Interviewer: What is the target?

Designer: It is an HK97 gp10 family phage protein from Thermomonosporaceae, possibly a single domain of it.

Interviewer: The target sequence is: MAQRVEIAGWDRLLRRLNDLPEDIHEGAVKAITDAANDVRDETRDTVRVDTGRARDGTVARINAARLRAEVGWFDPDLYYMKFQEFGTEEITANPALTLAAQRERRRFAQRLSADVRAALEGRL

The starting design, a 63-residue minibinder, is: MTDEDFDRMDELFERGRKSREGRREFQEEWERRDREAEARGDDDDLMYLGALMAAFDALALLA

Predicted structure:
Amino acid sequence: MAQRVEIAGWDRLLRRLNDLPEDIHEGAVKAITDAANDVRDETRDTVRVDTGRARDGTVARINAARLRAEVGWFDPDLYYMKFQEFGTEEITANPALTLAAQRERRRFAQRLSADVRAALEGRL
Amino acid sequence: MTDEDFDRMDELFERGRKSREGRREFQEEWERRDREAEARGDDDDLMYLGALMAAFDALALLA
Repeated sequence: MAQRVEIAGWDRLLRRLNDLPEDIHEGAVKAITDAANDVRDETRDTVRVDTGRARDGTVARINAARLRAEVGWFDPDLYYMKFQEFGTEEITANPALTLAAQRERRRFAQRLSADVRAALEGRL
Repeated sequence: MTDEDFDRMDELFERGRKSREGRREFQEEWERRDREAEARGDDDDLMYLGALMAAFDALALLA
């Protein structure tokens, strides 16, 4: 189970531009990376952890070339995390990943703008 | 937003890069879509619209 830190319609935007200037791309890579790492860290802080497996197994995967990132649990032994996120008759939901991703979706535009401006100014 | 909506925003983005009137049209449609996404609580659309405006402003700085 994973959540993507990626902009819906992003491939469309890139295709329409023909080129994305290198400085804008650098800023976007940093923004995606920082967003994914923050989602990972917030998820880790919120999951129920008896043994630390769920916390330590929360991973961010970043593909800089495609401006994509995924955060979640990719280890097959952590299959039960979907039940923790959504709940069952026996388990009260604890949507740690869902809420962290949602919060980042609301702030990502500010992050992107700041990182692109920094790259244009040569401060990355 | 639908594929047609994304296509419309792409068209307005390109017109906005070419003229002052195109910029106004893009900003007006962007604001309308942003209000609608906010009212629905559509976090994915809000993220897209925010990123689109950030890219638009960045390209304007390079112009």

What is the site like?

Designer: It combines helices and loops from both ends of the target chain. Nonpolar residues such as W10, L13, L20, I24 and L112 lie alongside arginines such as R12, R16, R105 and R106. All structures and outcomes here are computed, not measured.

Interviewer: The first step is A55F, in the binder's third helix. What happens?

Designer: Predicted affinity is far higher. The starting design has no reliable placement on the target, whereas F55 settles against target L13, L20, I24, A28 and L112. The large nonpolar ring probably anchors the binder by filling space that alanine cannot reach. This becomes the best design so far.

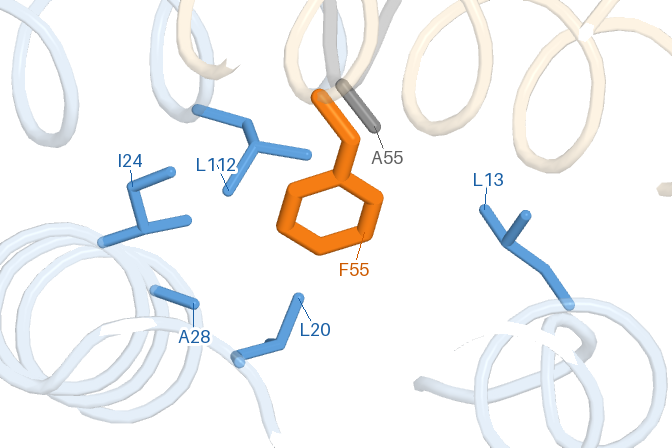
A55F with target L13, L20, I24, A28 and L112, showing the old side chain in gray, the new one in orange and target residues in blue. In every panel, a dashed line is a polar contact in that particular model; only those that persist from model to model count as bonds in the text.

Interviewer: What about E38D, in the second helix?

Designer: It is predicted to be very harmful and is dropped. Binder E38 makes no consistent contact with the target, yet with aspartate the binding pose becomes uncertain. The contacts don't explain this, though aspartate's poorer fit to helices may matter.

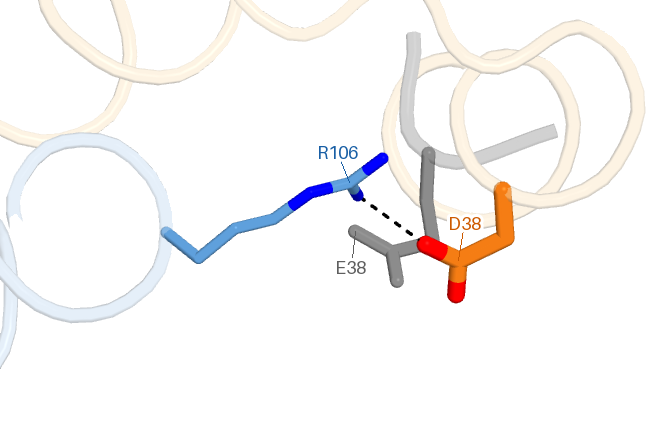
E38D with target R106.

Interviewer: And D3E, in the first helix?

Designer: That is predicted to be harmless, with no real gain. Both side chains form a salt bridge with target R12, so the pairing seems to tolerate either length of acid. The binder keeps D3.

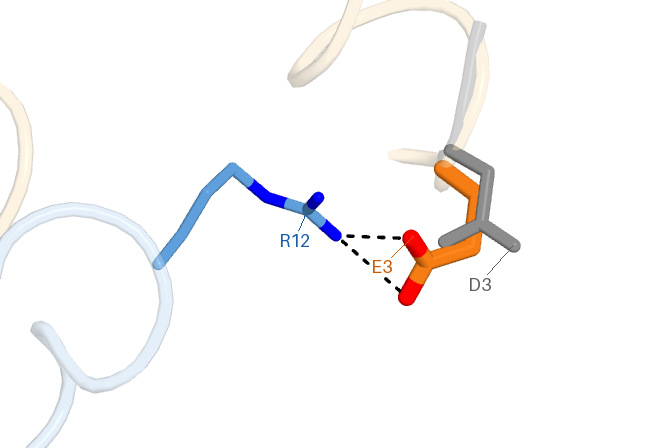
D3E with target R12.

Interviewer: How does L59W fare?

Designer: Computed binding goes down, so leucine stays. In the binder's third helix, L59 rests against target P21 and I24. Tryptophan keeps P21 but trades I24 for L20, which suggests that the bulkier ring fits this spot less well.

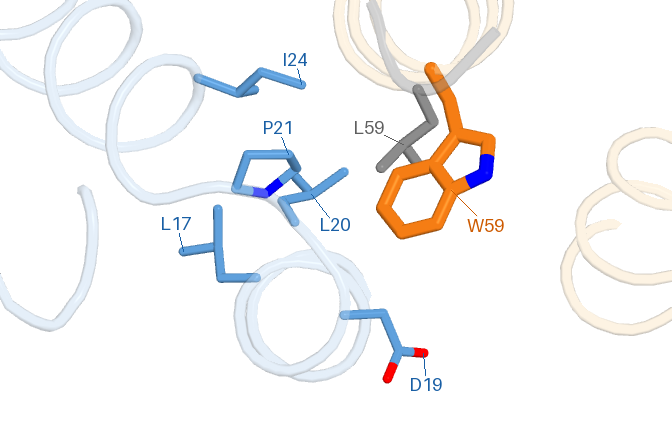
L59W with target L17, D19, L20, P21 and I24.

Interviewer: What does A54K do?

Designer: The variant is expected to be a much weaker binder and is set aside. Binder A54, next to F55, sits against target L112 and S113. With lysine, no dependable pose emerges, probably because a long, charged side chain is hard to accommodate where the helices meet.

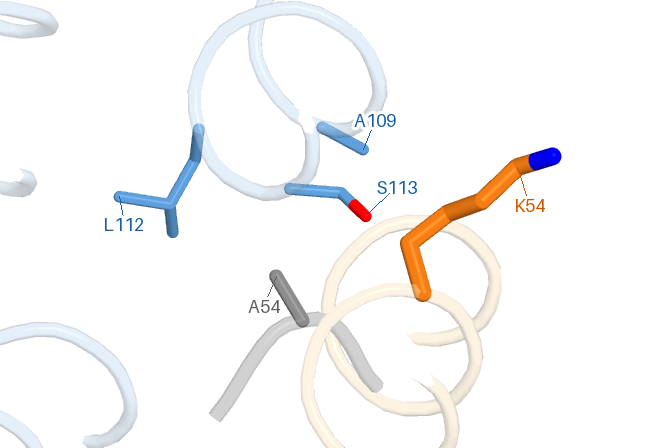
A54K with target A109, L112 and S113.

Interviewer: What comes of F55P?

Designer: Predicted affinity is far lower, and F55 stays. Proline removes the ring that lies against target L13, L20, I24, A28 and L112, and it also tends to bend a helix. Either could explain why the binder no longer finds a clear position.

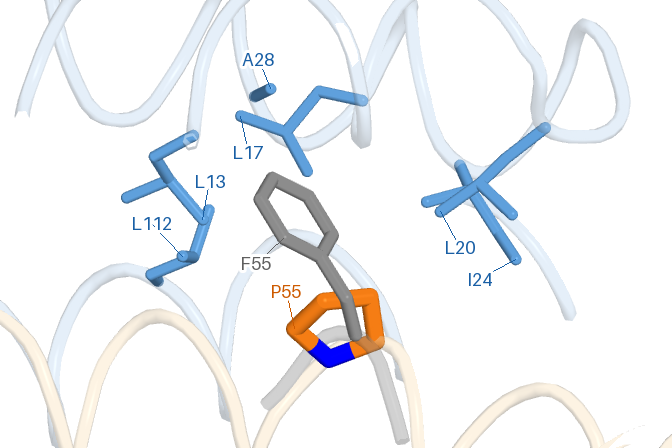
F55P with target L13, L17, L20, I24, A28 and L112.

Interviewer: How about F6R/A51L/A54R?

Designer: Together they are predicted to be very harmful, and none is kept. Beforehand, binder F6 touches target R12, A51 touches target W10, and A54 touches target L112 and S113. Afterwards the pose is uncertain. An arginine beside target R12 could be repelled, and the other substitutions could crowd the interface, but their effects can't be separated.

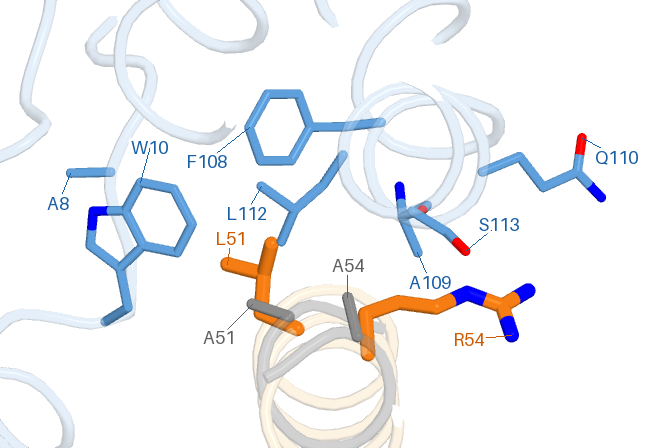
A51L and A54R with nearby target residues, including W10, F108, L112 and S113.

Interviewer: And F6N/D44Q/A54L?

Designer: Computed binding drops sharply, so these are discarded. The binder gives up the ring against target R12, the charge with which D44 pairs with target R105, and the small side chain facing target L112 and S113. It has no settled placement, and any of the three might contribute.

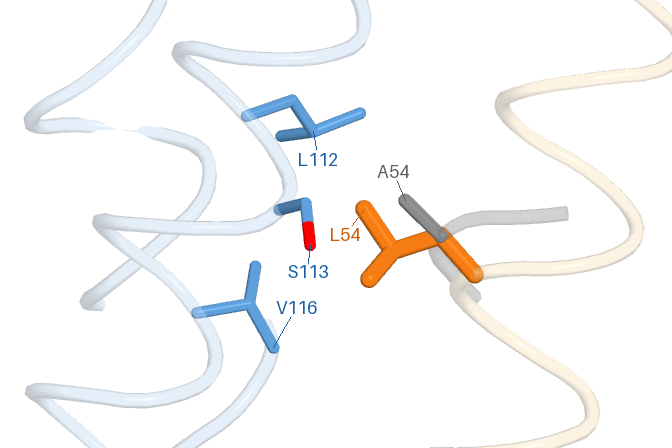
A54L with target L112, S113 and V116.

Interviewer: What is the result of F55Y?

Designer: It is expected to be a much weaker binder, so phenylalanine remains. Tyrosine adds only a hydroxyl, yet the pose becomes unreliable. Among target L13, L20, I24, A28 and L112, that polar group probably lacks room or a hydrogen-bond partner.

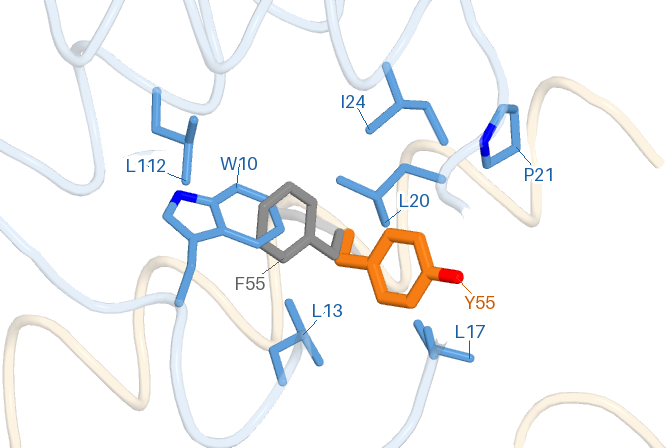
F55Y with nearby target residues, including W10, L13, L20, I24 and L112.

Interviewer: What about A54I?

Designer: Predicted affinity is lower, though the fall is smaller than with lysine, and alanine stays. The clear placement against target L112 and S113 is lost again. Since isoleucine is uncharged, size looks like a problem in itself, which fits every replacement tried here.

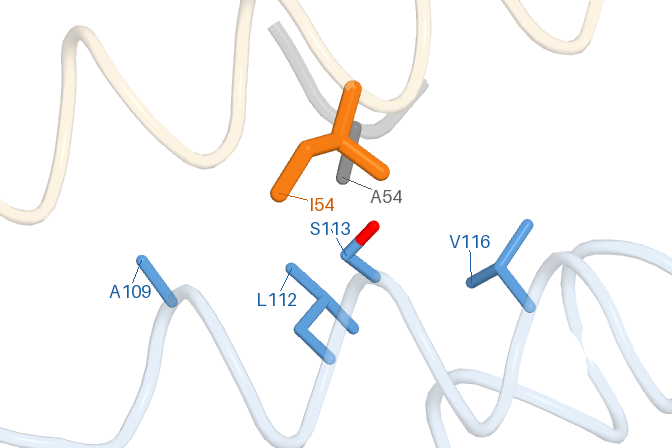
A54I with target A109, L112, S113 and V116.

Interviewer: How does F6W/D10A/Y48L turn out?

Designer: Computed binding goes up greatly, and all three enter the best design so far. In the binder's first helix, W6 lies against target R16, whereas F6 lay against R12. A10 still touches R16 but loses the salt bridge that D10 made. Binder D3 now pairs with R16 and also hydrogen-bonds to it through the backbone.

In the third helix, Y48 only grazed target G9 and L13, while L48 packs against target W10. Binder F55 also gains W10 and loses A28. Closer nonpolar packing and a rearranged grip on R16 may both help, but no single substitution can be credited.

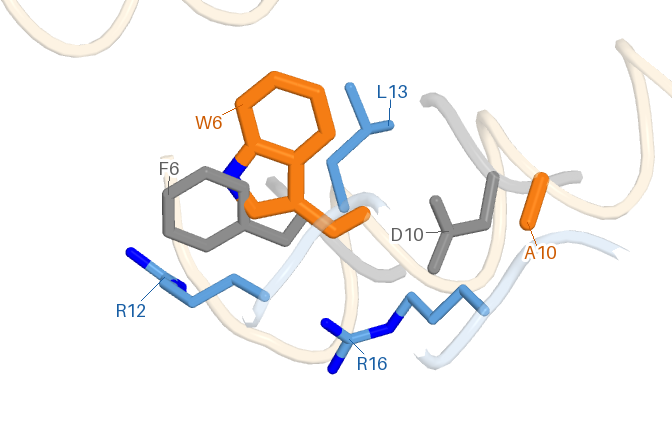
D10A and F6W with target R12, L13 and R16.

Interviewer: What happens with E14L/D43Q/F55Y?

Designer: The set is predicted to be very harmful and is not adopted. Binder E14 only brushes target N18, D43 forms a salt bridge with target R106, and F55 sits among target W10, L14, L20, I24 and L112. The variant has no trustworthy pose. Tyrosine alone was unfavorable earlier and could suffice, so this says little about the other positions.

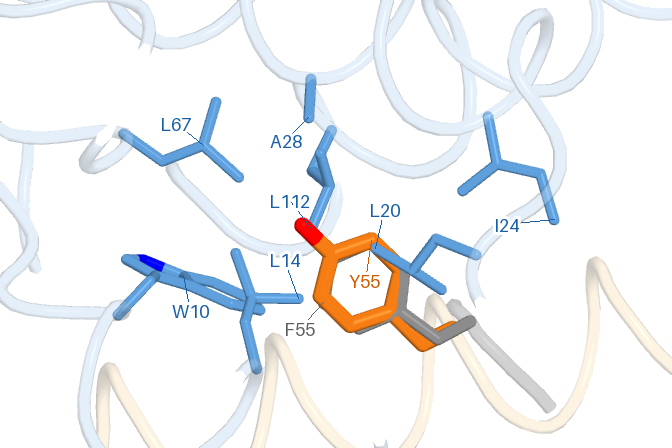
F55Y with nearby target residues, including W10, L14, L20, I24 and L112.

Interviewer: And F13V, in the first helix?

Designer: Predicted affinity is far lower, so the binder keeps F13. Both side chains touch target L17, so a change of partner is not the explanation. Valine may cover that leucine less fully or support the binder's helix less well.

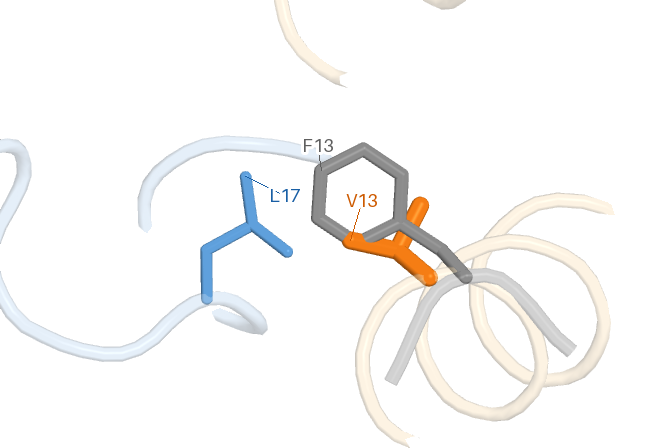
F13V with target L17.

Interviewer: What does L48H/F55L/A58I do?

Designer: It is expected to be a weaker binder and is not carried forward. Binder H48 keeps target W10 and adds R12 and L13. I58 meets target S113, V116 and R117, where A58 met I24. But L55 retains only I24 from phenylalanine's broad set of neighbors.

Elsewhere, binder D7 gains contact with target R16, and E14 hydrogen-bonds to the backbone of target N18. Meanwhile, binder D43 stops packing against target R106, D44 loses its salt bridge to R105, and A54 leaves L112. The new contacts apparently don't make up for the losses, though the blame can't be assigned to one substitution.

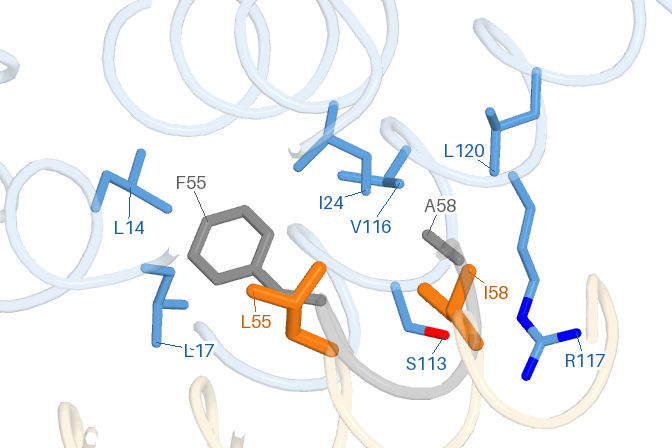
F55L and A58I with nearby target residues, including I24, S113, V116 and R117.

Interviewer: How about L52D?

Designer: Computed binding goes down steeply, and leucine is retained. Binder L52, in the third helix, nestles against target L13 and L17. Aspartate leaves the pose unresolved, probably because burying a charge among leucines is costly.

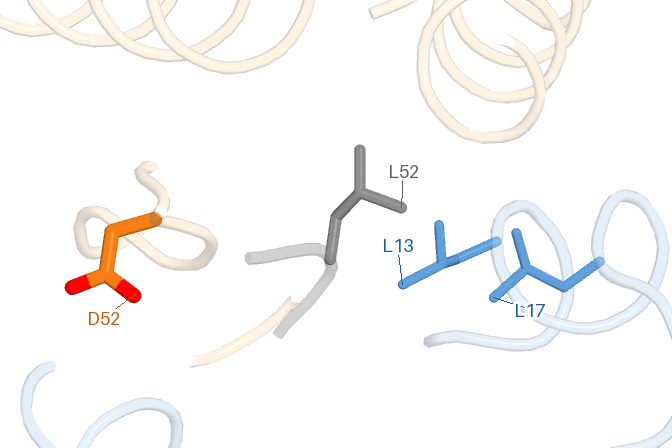
L52D, laid onto the earlier design's pose, with target L13 and L17.

Interviewer: What is the effect of E14P?

Designer: It is predicted to be very harmful, so E14 stays. The binder's faint contact with target N18 disappears, and distant binder L62 loses target I24. So light a contact seems unlikely to explain the drop. Proline may instead distort the first helix and shift the binder.

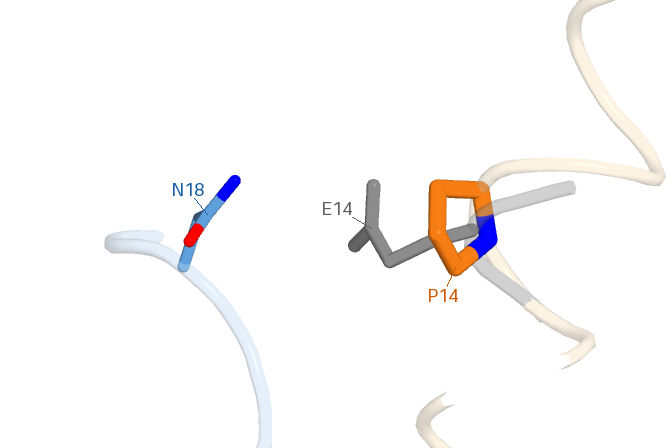
E14P with target N18.

Interviewer: And D34V, in the second helix?

Designer: Predicted affinity is higher, and this becomes the best design so far. Neither side chain makes lasting contact with the target, although binder L48 gains contact with target R12. The effect may be indirect, through the binder's own packing, but the contacts leave the cause unclear.

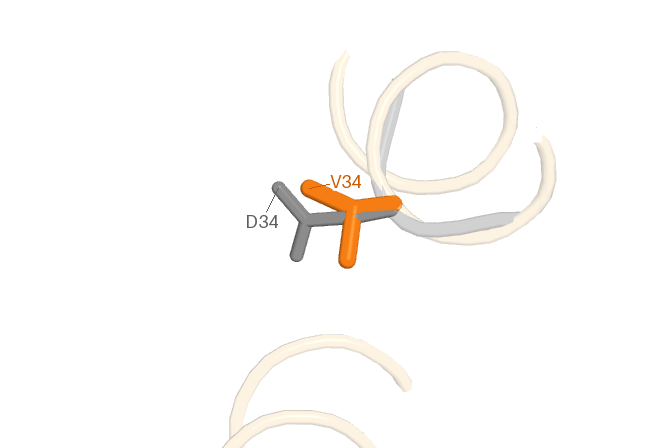
D34V, with no target residue close enough to be drawn.

Interviewer: Which design comes out best overall?

Designer: The one carrying F6W/D10A/D34V/Y48L/A55F. It has a confidently modelled interface and far higher predicted affinity than the start. Its sequence is: MTDEDWDRMAELFERGRKSREGRREFQEEWERRVREAEARGDDDDLMLLGALMAFFDALALLA

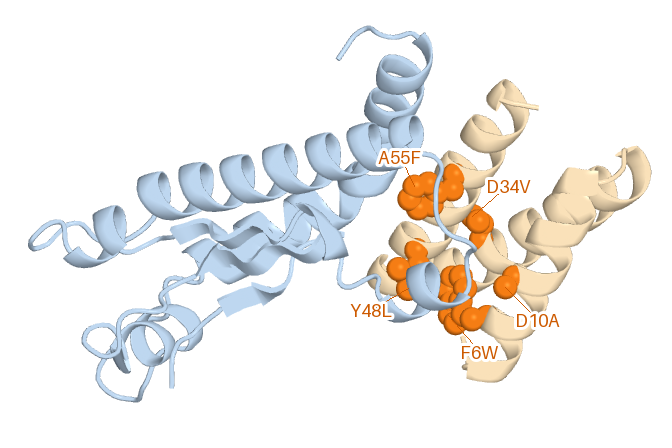
The whole final complex, with the target in pale blue, the binder in pale orange and side chains that differ from the start as orange spheres.

Interviewer: So what does this target want from a binder?

Designer: The predictions favor a nonpolar helix face centered on binder F55, which contacts target W10, L14, L17, L20, I24, A28 and L112. Around it, they favor a small alanine at binder position 54, leucines at 52 and 59, and phenylalanine at 13. Binder M47, L48, A51, A58, L61 and L62 extend that surface, though none was varied alone.

At the edges, the modelled interface pairs binder acids with target arginines: D3 with R12 and R16, D7 with R16, D43 with R106, and D44 with R105. The individual value of those bridges is uncertain. Binder W6, A10 and L48 are favored as a group, and V34 appears to help from outside the interface.

The predictions argue against a hydroxyl on the ring at binder position 55, bulk at 54, tryptophan at 59, valine at 13, aspartate at 52 or 38, and proline at 14 or 55.